# Fitting a nanobody to an aminotransferase-family domain

The site on this target, an aminotransferase class I/II large domain-containing protein from Pseudomonadota, posed a mixed chemical problem. Greasy side chains from helices and a strand lay among charged residues and loops with accessible backbone. A binder had to cover the nonpolar surface while satisfying the polar groups beside it.

Target sequence: MKALELVREQPERRRRIFKNTIYFRKQMKSLGFNILGDDHPITPVMLGDANVAQRMSKELLNNGIYAVGFSFPVVPKGMARIRLQINSEHTVEELDKAIKIFKKVGTNLKVI

Starting nanobody (VHH): QVQLQESGGGLVQAGGSLRLSCAASGSTSLIRQTGWYRQAPGKEREQVAGITSGGSTEYADSVKGRFTISRDNDTVYLQMNSLKPEDTAVYYCAALALLSPSSFLARRYWGQGTQVTVSS

In silico complex, binder last:
């Protein structure tokens, strides 16, 4: 049912998006990040506190990841997060680089 | 594919002022942060100022109140006032640019540097 819709327009691109998303989500969860949802390419890294989300966004940028923090009123109070969109052009090498940066920043900020 | 060209360096007496410029070309719409760094002889390169695409600025403690970073389109400026001999260094512009419009990954690009020498 769902696989046929994913194949409809650009089947190889959609396959790569799915593979990259599952890989990224799995690796991030294994580091201890709270990742909301199952397999959607938009990957919310839940942080809770608005100040933590702002600090994390700044440190990620300084380390080569552009990720904007979302907090109240854009999302409910106490549900601040960073959203990442995985795409078909991400290589495993690039995803691994991002995961290493998340580990470094997350550890330094004691998110994980 | 971002290229950066610094200008405005030179020799100045202590207490004087200089204005550095950093002109960006190429895929400039992908830039999310531009900063100024400096490296004195025998020292590590350090960030002195930064500005985001949204306009937020930050400064090293050693230059707060004396240096001002600003942006006009694809050119970023560093106004340096009340210069001290300790500010003598090669100054580098650096830009953090996304790998693509939809990517969250970024790469840092560097200019070739401009010499600032502050004499007593």
């Amino acid at each position: 049912m769902k696989a046929l819709e994913l194949v409809r327009e650009q089947p190889e691109r959609r396959r790569r998006i799915f593979k990259n998303t599952i890989y990224f989500r799995k690796q991030m969860k294994s580091l201890g990040f709270n990742i909301l949802g199952d397999d959607h390419p938009i990957t919310p890294v839940m942080l809770g506190d608005a100040n933590v989300a702002q600090r994390m966004s700044k440190e990620l940028l300084n380390n080569g990841i552009y990720a904007v923090g979302f907090s109240f009123p854009v999302v409910p109070k106490g549900m601040a997060r960073i959203r990442l969109q995985i795409n078909s052009e991400h290589t495993v090498e690039e995803l691994d680089k991002a995961i290493k940066i998340f580990k470094k920043v997350g550890t330094n900020l004691k998110v994980i | 594919q971002v290229q950066l060209q610094e200008s405005g360096g030179g020799l100045v007496q202590a207490g004087g002022s200089l204005r550095l410029s950093c002109a960006a070309s190429g895929s400039t719409s992908l830039i999310r942060q531009t900063g100024w760094y400096r490296q004195a002889p025998g020292k590590e390169r350090e960030q002195v100022a930064g500005i985001t695409s949204g306009g937020s600025t930050e400064y090293a403690d050693s230059v707060k109140g004396r240096f001002t970073i600003s942006r006009d389109n694809d050119t970023v400026y560093l106004q340096m006032n009340s210069l001290k001999p300790e500010d003598t260094a090669v100054y580098y512009c650096a830009a953090l640019a996304l790998l693509s419009p939809s990517s969250f990954l970024a790469r840092r690009y560097w200019g070739q540097g401009t010499q600032v020498t502050v004499s007593s």

Residues are numbered sequentially along each chain, without an antibody numbering scheme. Nothing was measured at the bench: the structures were predicted, and each effect was judged from the computed interface.

At the start, the binder's CDR3 made most of the contacts, with F104 and A106 pairing their backbones with target Y66 and G64. CDR1 touched target L61 and Y66, and CDR2 reached target K58. Each step was compared with the parent sequence, the best design up to that point.

## 1. L96Y

L96Y, in CDR3, greatly improved predicted binding. Leucine had rested against target L61. Tyrosine kept that contact and added a hydrogen bond to target N62, so a ring with a polar tip appeared to suit these unlike neighbors. The variant became the parent sequence.

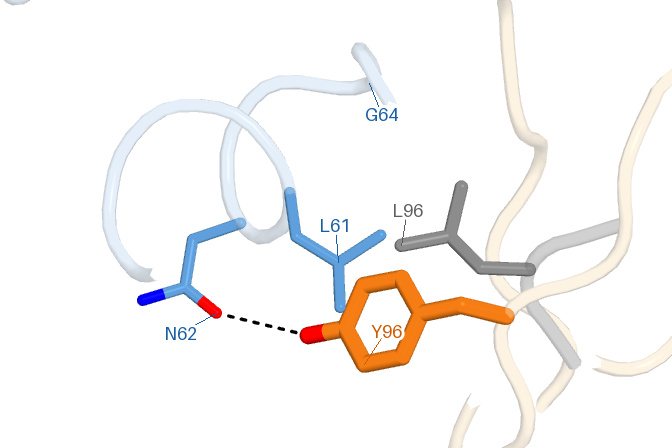
L96Y with target L61, N62 and G64; close-ups show the old side chain in gray, the new one in orange and target residues in blue. Only one of the repeated predictions is pictured each time, with dashes for its possible hydrogen bonds; the description keeps to bonds found in a majority of the models.

## 2. Y96K

Predicted binding was reduced by Y96K. Lysine lost tyrosine's contacts with target L61 and N62 and only grazed target Y66. The binder shifted, gaining some contacts and losing others, which suggested that a flexible, charged chain could not hold the ring's place. Y96 stayed.

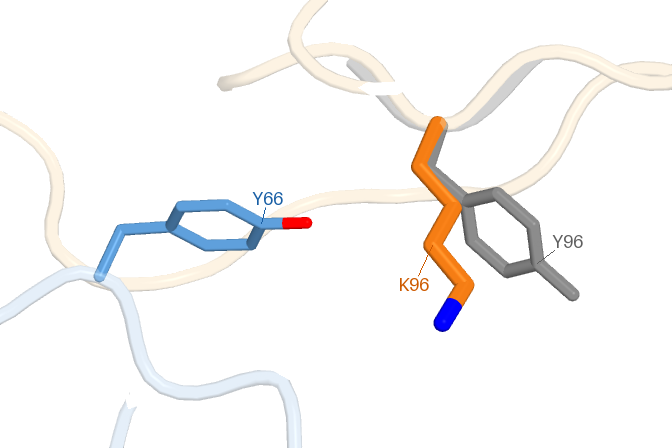
Y96K with target Y66, the old binder overlaid on the new pose.

## 3. R32E/Y96L

Together, R32E and Y96L sharply reduced predicted binding, and no reliable pose emerged. The pair undid the gain from step 1 and reversed the charge of a CDR1 residue that had lain against target Y66. The cost of R32E alone remained unknown, and both mutations were dropped.

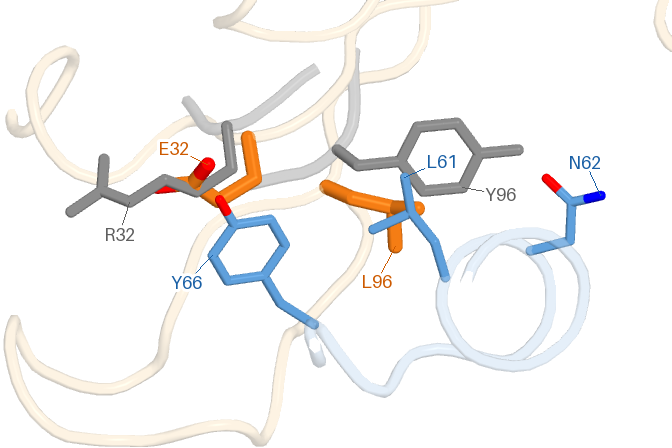
R32E/Y96L with target L61, N62 and Y66.

## 4. S103Q

S103Q reduced predicted binding. In CDR3, serine had only brushed target H90, whereas glutamine leaned on it and hydrogen-bonded to target E94. These added contacts did not explain the decline, and serine was retained.

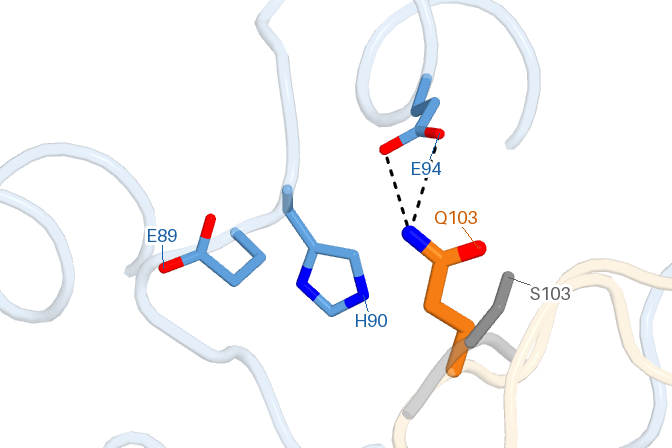
S103Q with target E89, H90 and E94.

## 5. L98Y/S102N

With L98Y/S102N, both in CDR3, predicted binding was greatly reduced and the binder's placement became uncertain. Binder L98 had contacted target Y66, and the backbone of binder S102 had bonded to target N87. Either larger side chain might have disturbed the loop, and neither was kept.

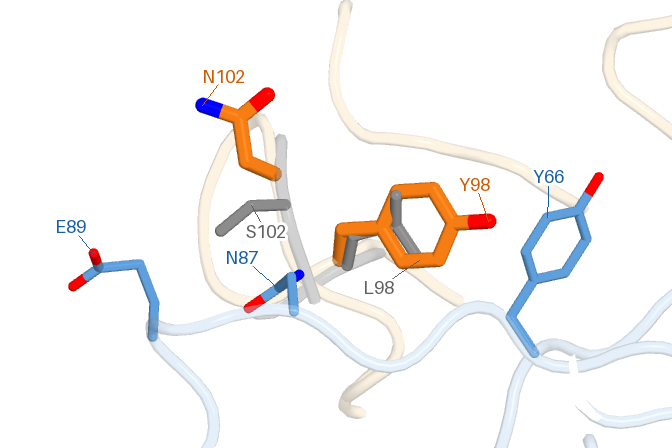
L98Y/S102N with target Y66, N87 and E89, the variant overlaid on the parent's pose.

## 6. Y96W/F104Y

The aromatic swaps Y96W/F104Y reduced predicted binding. Binder W96 lay against target L61 and N62 but lacked tyrosine's hydrogen bond. Binder Y104 kept phenylalanine's backbone pairing with target Y66 and its contacts with target L84, H90 and A98. The missing bond or a hydroxyl in largely nonpolar surroundings could have been responsible. The parent sequence stood.

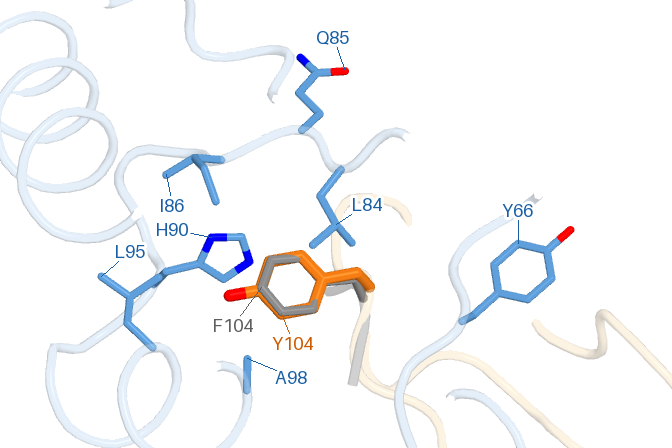
F104Y with target Y66, L84, Q85, I86, H90, L95 and A98.

## 7. A106L

Predicted binding was reduced with A106L. Leucine preserved alanine's backbone bond to target G64 and added packing against target G64, I65 and Y66. However, binder Y96 lost its hold on target L61 and N62, suggesting that the longer side chain gained its contacts at a neighbor's expense. Alanine remained.

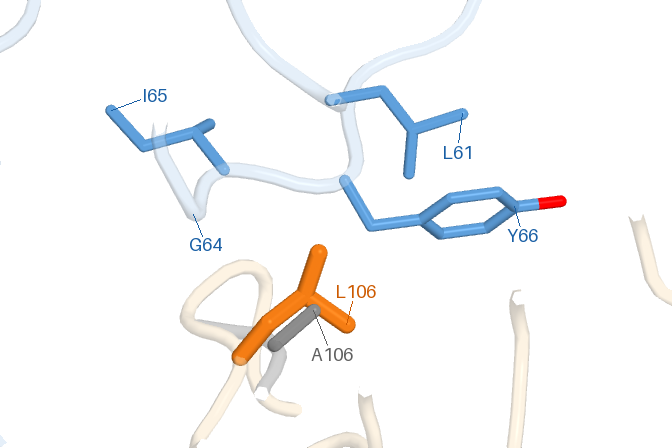
A106L with target L61, G64, I65 and Y66.

## 8. Q33F/E58W

Q33F/E58W left predicted binding essentially unchanged. In CDR1, phenylalanine touched target L61 as glutamine had. In CDR2, tryptophan replaced the salt bridge to target K58 with packing against that lysine. The salt bridge thus seemed replaceable, although opposing effects could have canceled. The pair was not adopted.

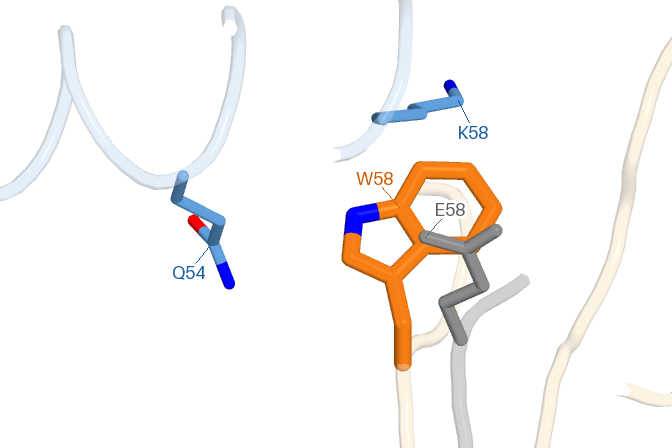
Binder E58W with target Q54 and K58.

## 9. S29F/A106L

Combining S29F with A106L reduced predicted binding. Binder position 29, in CDR1, made no lasting contact as either residue. Binder L106 kept the backbone bond and spread over target L61, G64, I65 and Y66, while binder Y96 lost its bond to target N62. The resemblance to step 7 pointed to the leucine, and both mutations were discarded.

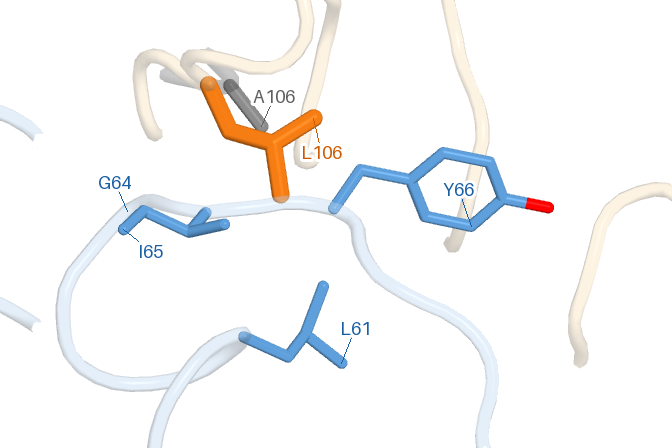
A106L with target L61, G64, I65 and Y66.

## 10. L98R

A large reduction in predicted binding followed L98R. Arginine lay against target Y66 just as leucine had, so the contacts offered no explanation. Placing a charge where a compact hydrocarbon had met the ring may have been costly. Binder L98 was kept.

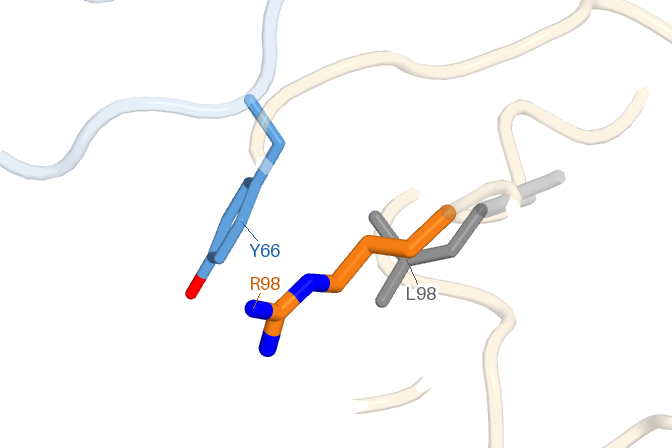
Binder L98R with target Y66.

## 11. F104A

F104A greatly reduced predicted binding and left no dependable pose. Alanine could in principle still pair its backbone with target Y66, but a methyl group could hardly replace the ring against target L84, H90 and A98. This implied that the side chain served as an anchor, and F104 stayed.

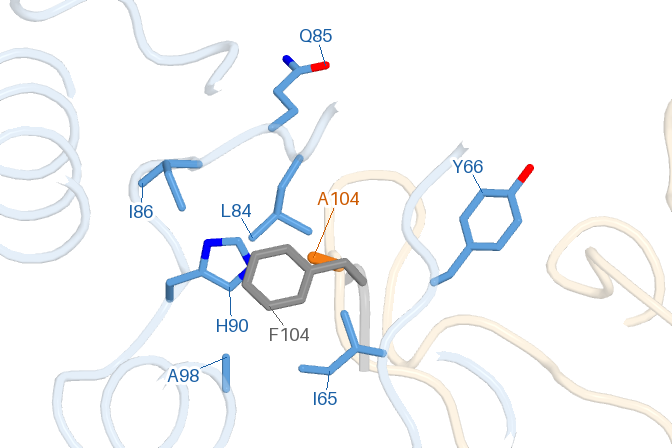
F104A with target I65, Y66, L84, Q85, I86, H90 and A98.

## 12. E58D/F104E

Predicted binding was severely reduced by E58D/F104E, and the complex could not be modeled with confidence. Aspartate shortened the binder's reach toward target K58, while glutamate replaced the anchoring ring with a charge. Step 11 made position 104 the likelier cause, though this pair could not establish it. Neither mutation was kept.

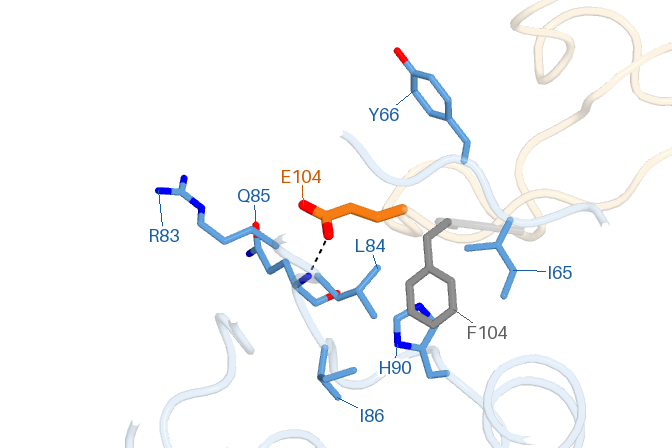
F104E with target I65, Y66, R83, L84, Q85, I86 and H90.

## 13. F104L

After F104L, predicted binding was about the same. Leucine retained the pairing with target Y66 and the contact with target H90, lost target L84 and A98, and gained a backbone hydrogen bond to target E94. A sizable nonpolar side chain apparently sufficed without being aromatic. The parent sequence kept F104.

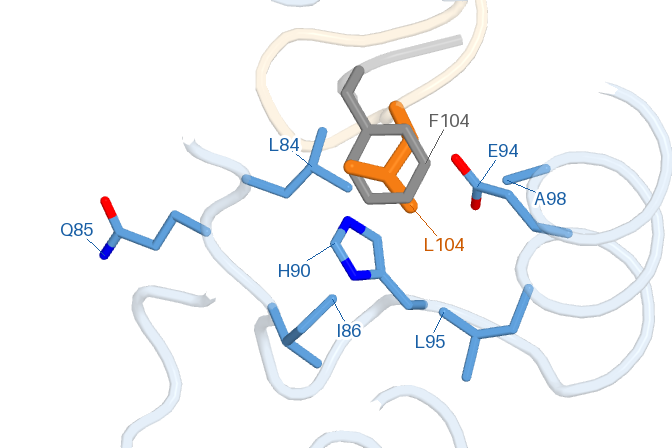
F104L with target L84, Q85, I86, H90, E94, L95 and A98.

## 14. S53V/F104W

S53V/F104W improved predicted binding. Binder position 53, in CDR2, had no persistent target contact before or after. Tryptophan kept phenylalanine's contacts, extended to target F24, Q85, I86 and L95, and hydrogen-bonded to the backbone of target Q85. Its larger ring probably filled the pocket better while offering an NH donor, although it was never tested alone. Both mutations entered the parent sequence.

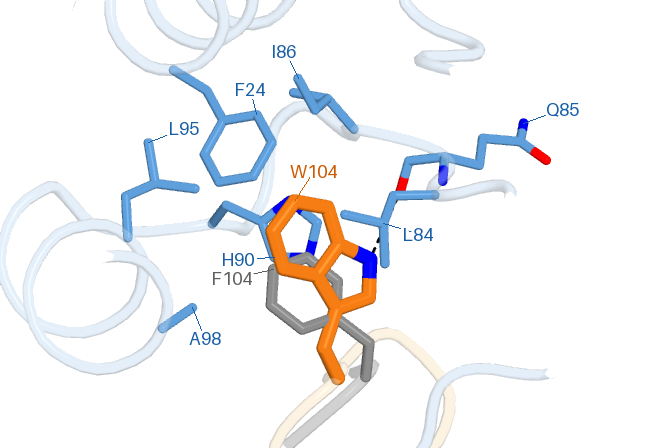
F104W with target F24, L84, Q85, I86, H90, L95 and A98.

## 15. A106L

On the new parent sequence, A106L greatly reduced predicted binding. Leucine again kept the backbone bond and covered target L61, G64, I65 and Y66. Binder L105 gained contact with target A98, but binder Y96 lost target L61, and framework Q47 lost a hydrogen bond to target K58. Crowding again seemed likely, and the mutation was dropped.

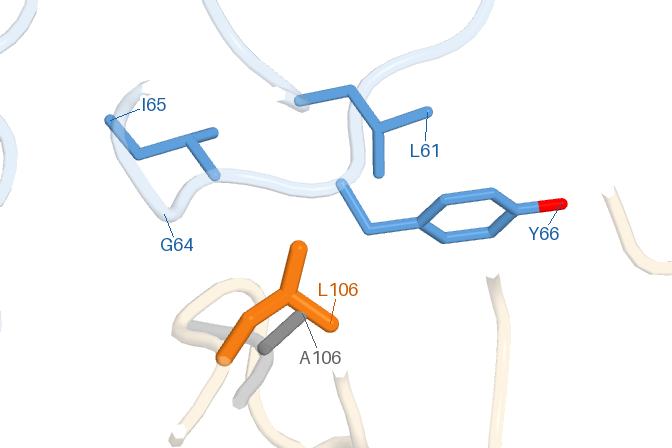
A106L with target L61, G64, I65 and Y66.

## 16. S102K

Predicted binding was effectively unchanged by S102K. Serine and lysine both bonded to target N87 and H90 through the binder's backbone, which plausibly explained the tolerance. Lysine formed no salt bridge with nearby target E89, and serine was retained.

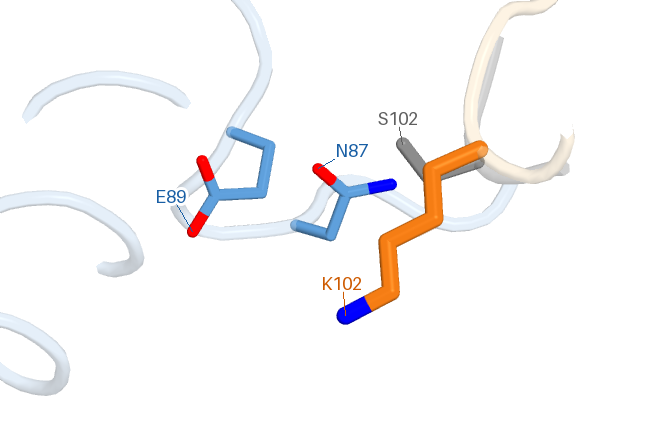
S102K with target N87 and E89.

## 17. A106V

With A106V, predicted binding improved. Valine kept alanine's backbone bond to target G64 and added packing against target G64, I65 and Y66, while binder Y96 stayed on target L61. Shorter than leucine and well suited to extended backbone, valine seemed to fill the space without crowding. It joined the parent sequence.

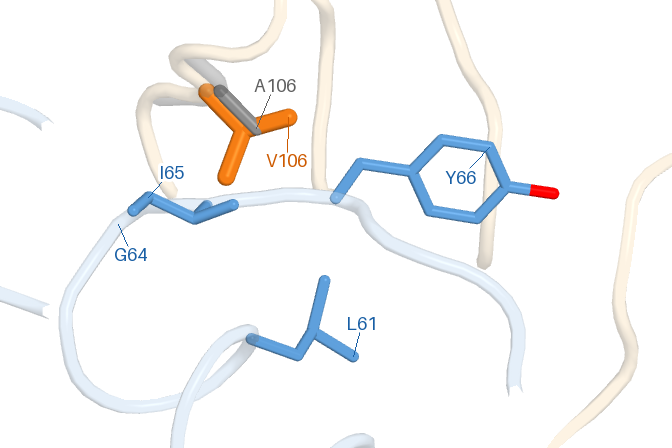
A106V with target L61, G64, I65 and Y66.

## 18. R32H/Y96E

R32H/Y96E caused a steep reduction in predicted binding, with no trustworthy pose. Histidine shortened the side chain that had met target Y66, and glutamate substituted a charge for the ring on target L61. The latter echoed step 2, but the effects could not be separated. Both were dropped.

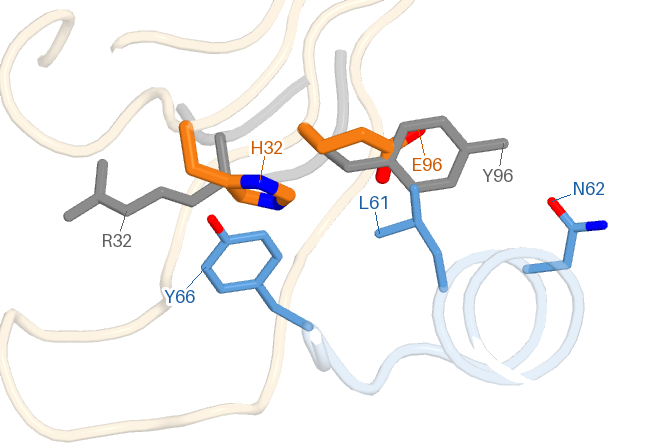
R32H/Y96E with target L61, N62 and Y66.

## The resulting design

The best design overall carried S53V/L96Y/F104W/A106V. Its predicted binding was greatly improved over the start, and its interface was modeled with confidence.

Final sequence: QVQLQESGGGLVQAGGSLRLSCAASGSTSLIRQTGWYRQAPGKEREQVAGITVGGSTEYADSVKGRFTISRDNDTVYLQMNSLKPEDTAVYYCAAYALLSPSSWLVRRYWGQGTQVTVSS

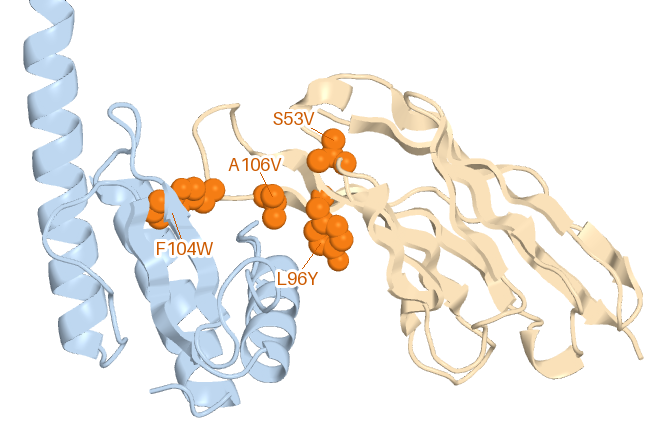
The whole final complex, with the target in pale blue, the binder in pale orange and the side chains that differ from the start as orange spheres.

## What this target wants from a binder

The predictions favored an interface carried by CDR3. Binder position 104 needed a substantial hydrophobic side chain for the pocket lined by target F24, L84, I86, H90, L95 and A98. Leucine matched phenylalanine, and tryptophan, introduced alongside S53V, did best. Binder position 106 favored compact valine against target G64, I65 and Y66. Both positions also paired their backbones with that target loop.

At binder position 96, the predictions favored tyrosine against target L61. Its early hydrogen bond to target N62 was absent from the final model, where the ring contact persisted. Binder L98 was best left alone, and R32 seemed prudent to keep, though it was only changed in pairs. Binder positions 33, 58 and 102 tolerated some substitutions without predicted gain.

The predictions disfavored alanine at binder position 104, glutamine at 103, leucine at 106, and the charged residues tried at 96, 98 and 104, the glutamates only in pairs. Extra contacts alone did not ensure better predicted binding, especially when they came at the cost of existing ones.